The target is a DUF6233 domain-containing protein from Streptomyces.

Target sequence, whose residues carry no prefix: MPEVQWRIQYGIGAVRRPVMVHTGDCSMGMARSRPTSREQAVQALTQGVEACPICRADSGLGMLEA

Starting antibody Fv, numbered sequentially along the heavy (H:) and light (L:) chains: VH: EVQLVQSGAEVKKPGSSVKVSCKASGYTSTINLYHWVRQAPGQGLEWIGYILRRTDETKYAQKFQGRVTLTSDKSTSTAYMELSSLRSEDTAVYYCARHEKPGKSRIVWGQGTTVTVSS VL: DIQMTQSPSSLSASVGDRVTITCRASEHVDVFLSWYQQKPGKVPKLLIYNADILEEGVPSRFSGSGSGTDFTLTISSLQPEDVATYYCQHSKNLPFTFGQGTRLEIK

All structures and binding outcomes here are computed predictions, with no affinity measurements behind them.

What does H:R106I do to the starting design? Predicted binding stays about the same. Neither the charged arginine nor the hydrophobic isoleucine keeps a lasting contact with the target from this CDR-H3 position, which probably explains why such different side chains are interchangeable. The starting design remains the running best.

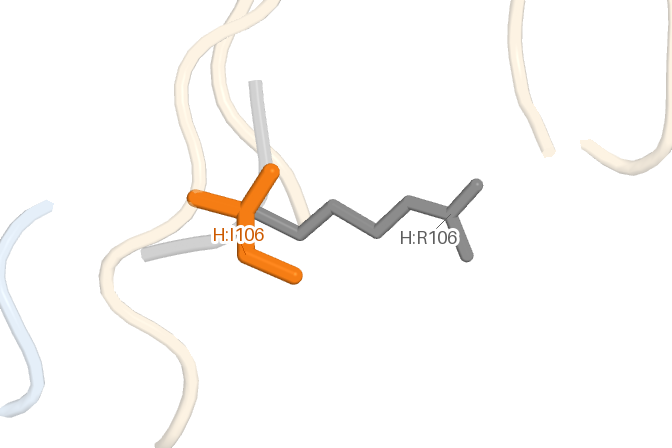
H:R106I, with the old side chain in gray and the new in orange; target residues, blue in close-ups, are too distant to appear here. Here and below, any dashes link polar atoms that lie close in one sampled model; some don't hold up in repeat predictions, and the text doesn't count them.

How does the design fare with H:L52F + L:F32W + L:S91T? It is predicted to bind more tightly, and becomes the running best. In CDR-H2, H:L52 rests against the target's M63, whereas phenylalanine also reaches V42 and G62. In CDR-L1, L:F32 lies against P18, while the larger tryptophan spreads over I8, P18, Q40, A44 and V49. In CDR-L3, L:T91 keeps serine's contact with Q43 and adds packing and a hydrogen bond with Q47. Burying more nonpolar surface plausibly helps, though no single change can be given the credit.

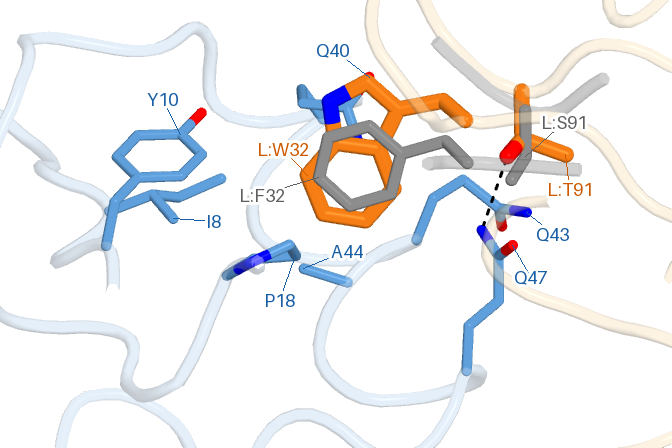
L:F32W and L:S91T with target residues I8, Y10, P18, Q40, Q43, A44 and Q47.

What follows from H:F52I + H:S105D + L:K92G? This variant is predicted to bind much more weakly, and is dropped. H:I52 holds on to V42 and M63 but loses G62. In CDR-H3, H:S105 sits against Q47, while aspartate only grazes Q47 and G48. Nearby, H:P102 leaves D58 and L64, and H:G103 loses its backbone hydrogen bond with L45, suggesting that the loop has been unseated. In CDR-L3, L:K92 and its glycine replacement both just brush Q40.

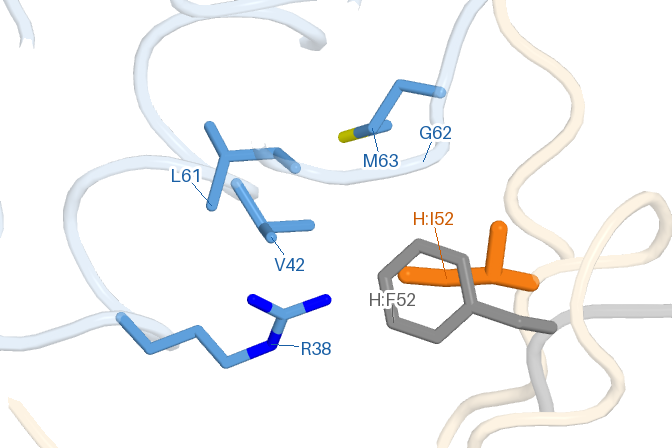
H:F52I with target residues R38, V42, L61, G62 and M63.

What about the aromatic pair H:R53Y + H:P102F? The prediction is that it binds more weakly, so neither change is kept. H:R53 in CDR-H2 forms a salt bridge with E65, which neutral tyrosine cannot reproduce. H:P102 in CDR-H3 nestles against D58 and L64. Neither new ring finds a stable partner, so the design appears to give up a charge pair and a compact fit for nothing in return.

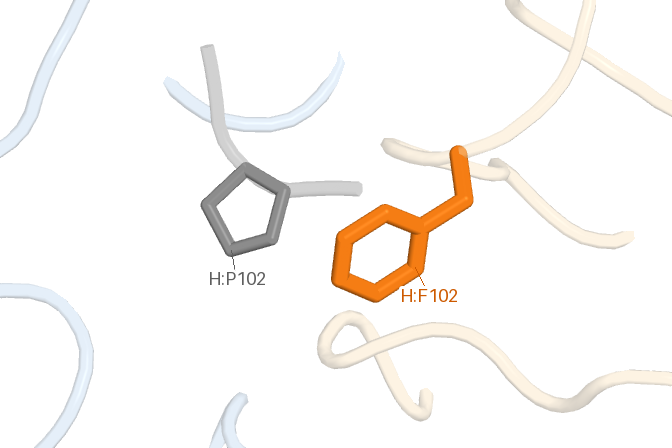
H:P102F, with the old binder overlaid on the new pose and no target residue near enough to draw.

How does H:G103I do on its own? It is predicted to bind more weakly, and glycine stays. The backbone of H:G103 hydrogen-bonds to the backbone of L45 in a target helix, whereas isoleucine makes no consistent contact. H:H99 also loses its bond to the T46 backbone, and H:P102 loses D58, despite some gains in CDR-H1. Glycine allows close approaches and backbone angles that other residues resist, and this loop probably depends on that freedom.

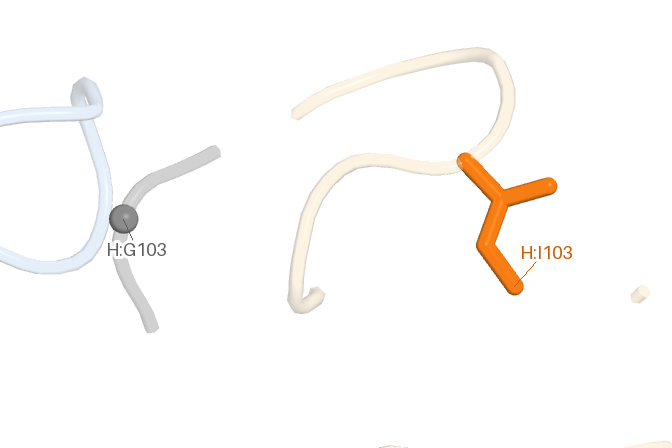
H:G103I, with the old binder overlaid on the new pose and no target residue within drawing range.

What happens with H:F52I + H:S105D when L:K92 is left in place? The pair is predicted to bind more weakly than the running best and is set aside. H:I52 only skims the patch that phenylalanine covers, and H:D105 loses the Q47 contact. The hydrogen bonds from H:G103 to L45 and from L:N50 to the Q47 backbone disappear too. The setback is smaller than in the third step, suggesting that L:K92G does additional harm there, although its faint contact with Q40 does not explain why.

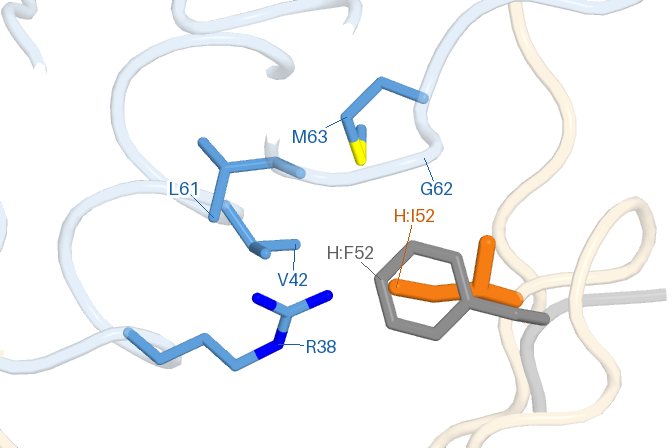
H:F52I beside the target's R38, V42, L61, G62 and M63.

Does H:K104S alter binding? The variant is predicted to bind about as tightly as before. Lysine and serine at this CDR-H3 position both make only glancing contact with L45 through G48, so the long, charged side chain seems to add little. A salt bridge appears between H:R98 and E65 without a clear benefit, and the running best keeps its lysine.

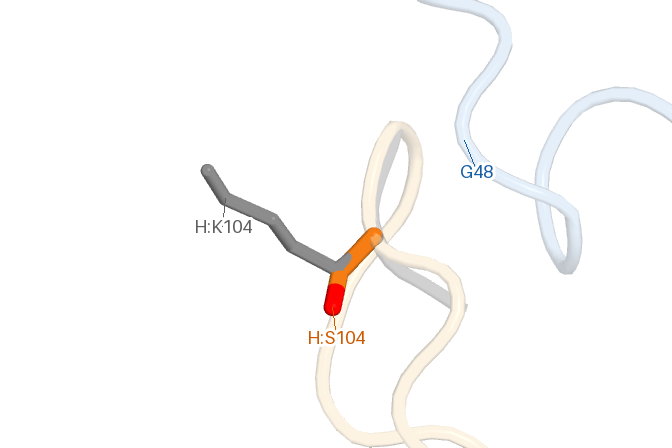
H:K104S with target residue G48.

What comes of H:R54K + L:D30E, which both preserve charge? Together they are predicted to bind more tightly, giving a new running best. In CDR-H2, H:R54 hydrogen-bonds to the L64 backbone and leans on A66; lysine bonds to the E65 backbone instead. In CDR-L1, L:D30 has no regular partner, but glutamate, one methylene longer, reaches Y10 with a hydrogen bond. H:N32 also gains packing against M63. The extra reach may be what helps, but this step does not separate the two changes.

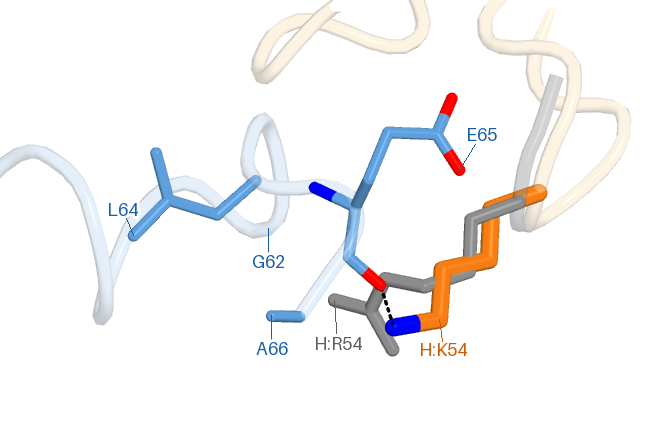
H:R54K with target residues G62, L64, E65 and A66.

How does H:K104S behave on this new background? Predicted binding is essentially unchanged, and the change is not carried forward. Both side chains again stay at the fringe of L45 through G48, consistent with a position that contributes little directly.

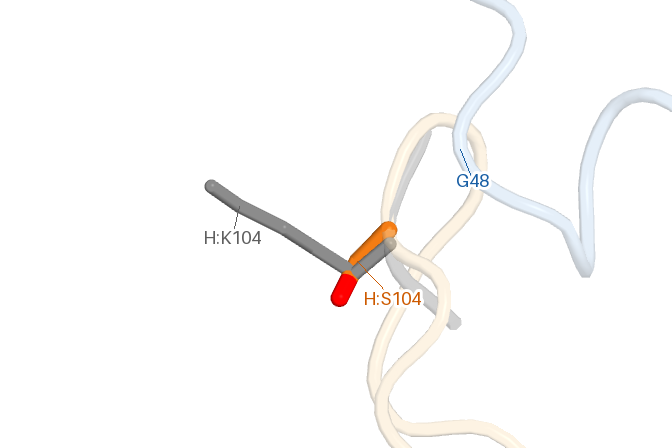
H:K104S near the target's G48.

What is the effect of L:F96L? With leucine, the design is predicted to bind more tightly and takes over as the running best. Both residues lie against Q43 from CDR-L3, so that contact needs no aromatic ring. Elsewhere, L:W32 gains Q47 and gives up I8, while H:F52 loses a contact with R38. A smaller side chain may let the neighboring loops settle more comfortably, though the contacts offer no clear explanation.

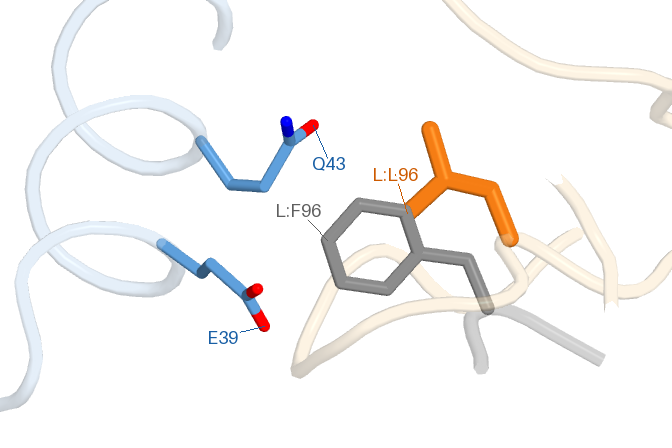
L:F96L with target residues E39 and Q43.

With L:L96 in place, what does H:K104S do? Once more, the design is predicted to bind neither more tightly nor more weakly. Serine grazes the same stretch as lysine, and a new contact between H:N32 and L64 makes no evident difference. The running best stands.

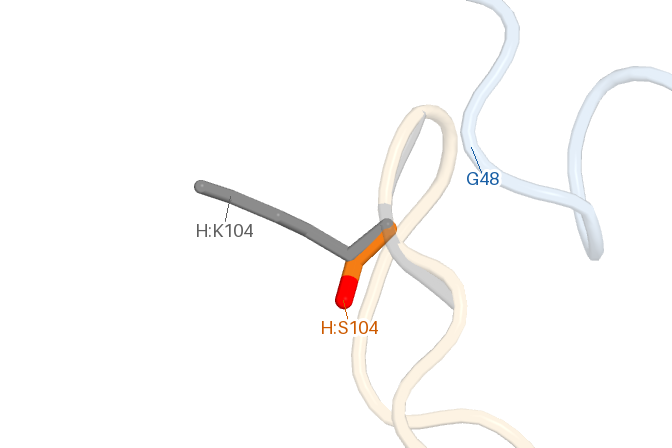
H:K104S alongside G48 of the target.

How does the design respond to H:Y50F, which removes a hydroxyl group? It is predicted to bind more weakly, so tyrosine is retained. H:Y50 in CDR-H2 lightly touches E39 and Q43; phenylalanine brushes only Q43, and H:F52 loses G62. The hydroxyl may suit this polar face of the helix or help position the loop, even without a steady hydrogen bond to the target.

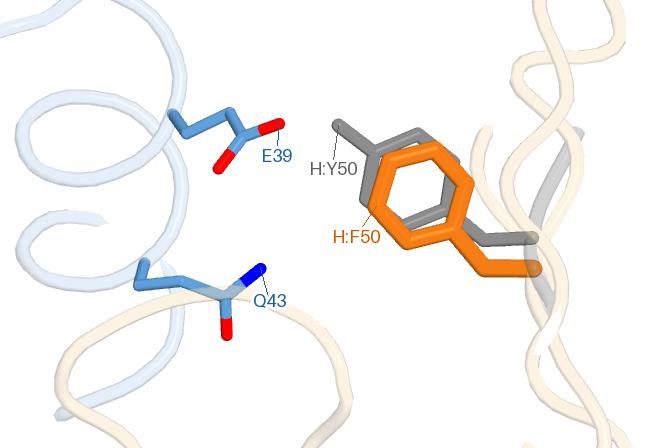
H:Y50F with target residues E39 and Q43.

Where does H:F52I + H:S105P lead? Predicted binding is about level with the running best, which stays in place. H:I52 keeps V42 and M63 but loses G62. H:S105 by now only skirts T46, Q47 and G48, whereas proline fits against Q47 and G48. Proline may offset a loss from isoleucine, or both changes may be nearly neutral. Unlike the aspartate variants, this one preserves the bond between H:G103 and L45.

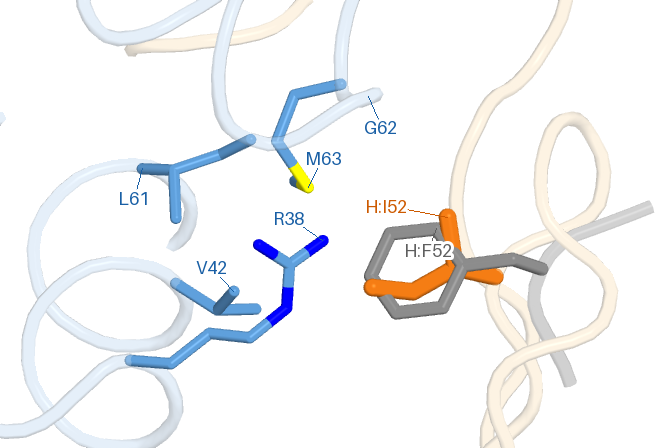
H:F52I among target residues R38, V42, L61, G62 and M63.

What results from H:G103A + L:L94M? The pair is predicted to bind far more weakly and is discarded. In CDR-L3, methionine keeps leucine's packing with E39, adds Q43 and hydrogen-bonds to E39 through its own backbone. H:A103, however, loses the L45 bond, H:N32 loses its bonds to the G62 and L64 backbones, and H:F52 slips off G62. Given the H:G103I result, replacing glycine is the likelier cause, though methionine may contribute.

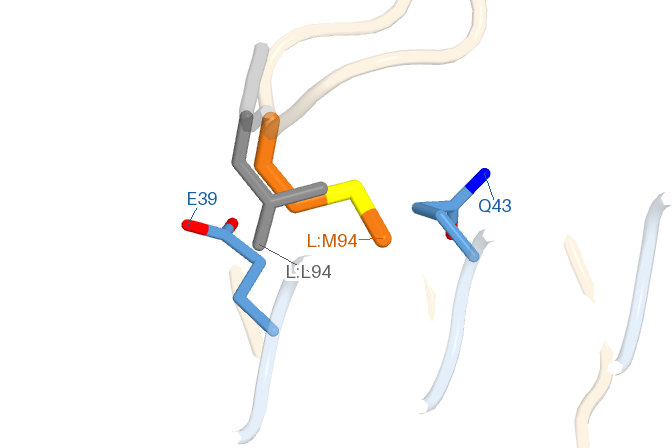
L:L94M with target residues E39 and Q43.

How does H:S105N compare with the running best? It is predicted to bind more weakly, and serine stays. Asparagine presses against Q47 and hydrogen-bonds to it, where serine makes only marginal contact, so the contacts do not explain the result. One possibility is that stripping water from the amide costs more than the new bond repays.

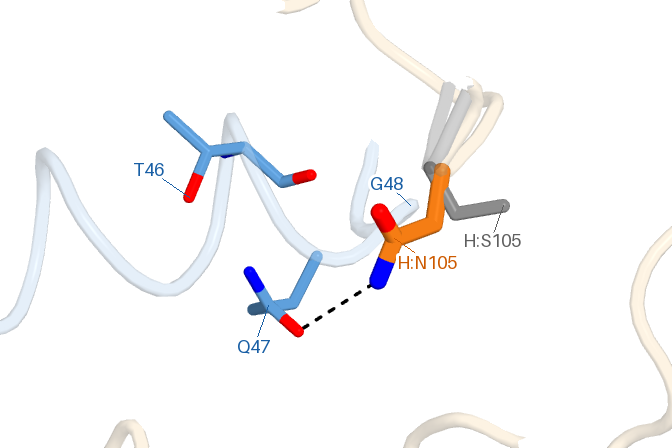
H:S105N with target residues T46, Q47 and G48.

What does H:L33N + H:K101R + L:Y49F bring? This design is predicted to bind much more weakly and is not kept. Beforehand, H:L33 in CDR-H1 lightly touches V42 and T46, H:K101 in CDR-H3 grazes L45, and the framework residue L:Y49 rests on Q47. Afterwards, the antibody cannot be placed reliably on the target, so there are no new contacts to interpret. Losing leucine's nonpolar surface or tyrosine's hydroxyl could matter, as could arginine's bulk, but none can be singled out.

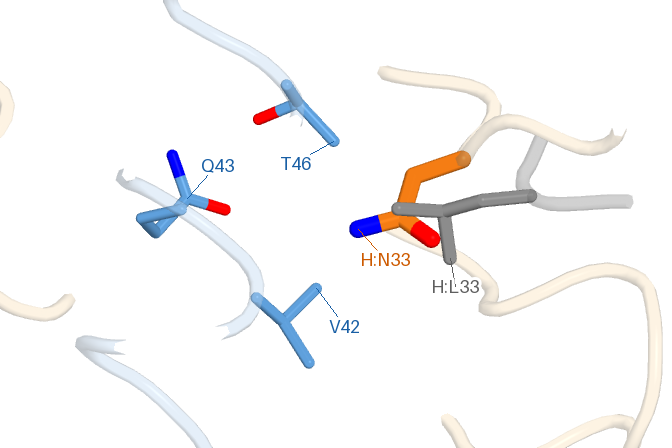
H:L33N with target residues V42, Q43 and T46.

The best design overall comes from the tenth step and carries H:L52F + H:R54K + L:D30E + L:F32W + L:S91T + L:F96L. It is predicted to bind far more tightly than the start, with moderate confidence in the modelled interface.

Its sequence is: VH: EVQLVQSGAEVKKPGSSVKVSCKASGYTSTINLYHWVRQAPGQGLEWIGYIFRKTDETKYAQKFQGRVTLTSDKSTSTAYMELSSLRSEDTAVYYCARHEKPGKSRIVWGQGTTVTVSS VL: DIQMTQSPSSLSASVGDRVTITCRASEHVEVWLSWYQQKPGKVPKLLIYNADILEEGVPSRFSGSGSGTDFTLTISSLQPEDVATYYCQHTKNLPLTFGQGTRLEIK

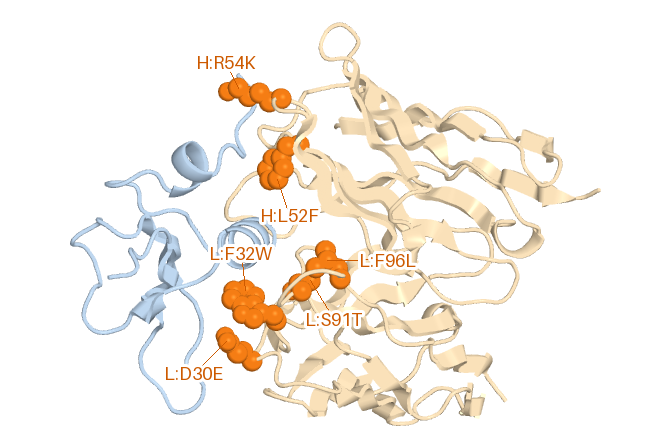
The whole final complex, with the target in pale blue, the binder in pale orange and the side chains that differ from the start as orange spheres.

Against this target, the predictions favor aromatic side chains on two largely nonpolar patches: H:F52 on V42, G62 and M63, and L:W32 on P18, A44 and V49. These arrive together with L:T91, which joins L:S34, L:Y49 and L:N50 around Q47. Larger is not always better, since beside Q43 the smaller L:L96 is preferred to phenylalanine.

The favored design also matches the target's charges, with H:R53 and H:R98 facing E65, H:K59 facing E39, H:E57 facing R38 and L:D52 facing R17. H:T30 and H:N32 hydrogen-bond to the backbone of the target's C-terminal loop, and L:E30, favored in combination with H:K54, is long enough to reach Y10. In CDR-H3, the predictions favor a close backbone fit, with H:H99 at T46, compact H:P102 at D58 and L64, and H:G103 at L45.

H:K104 and H:R106 tolerate the replacements tried. The predictions argue against replacing H:G103, removing the H:Y50 hydroxyl, exchanging H:S105 for asparagine or probably aspartate, and putting rings at H:R53 and H:P102 together. L:K92G and the combination H:L33N + H:K101R + L:Y49F also look best avoided.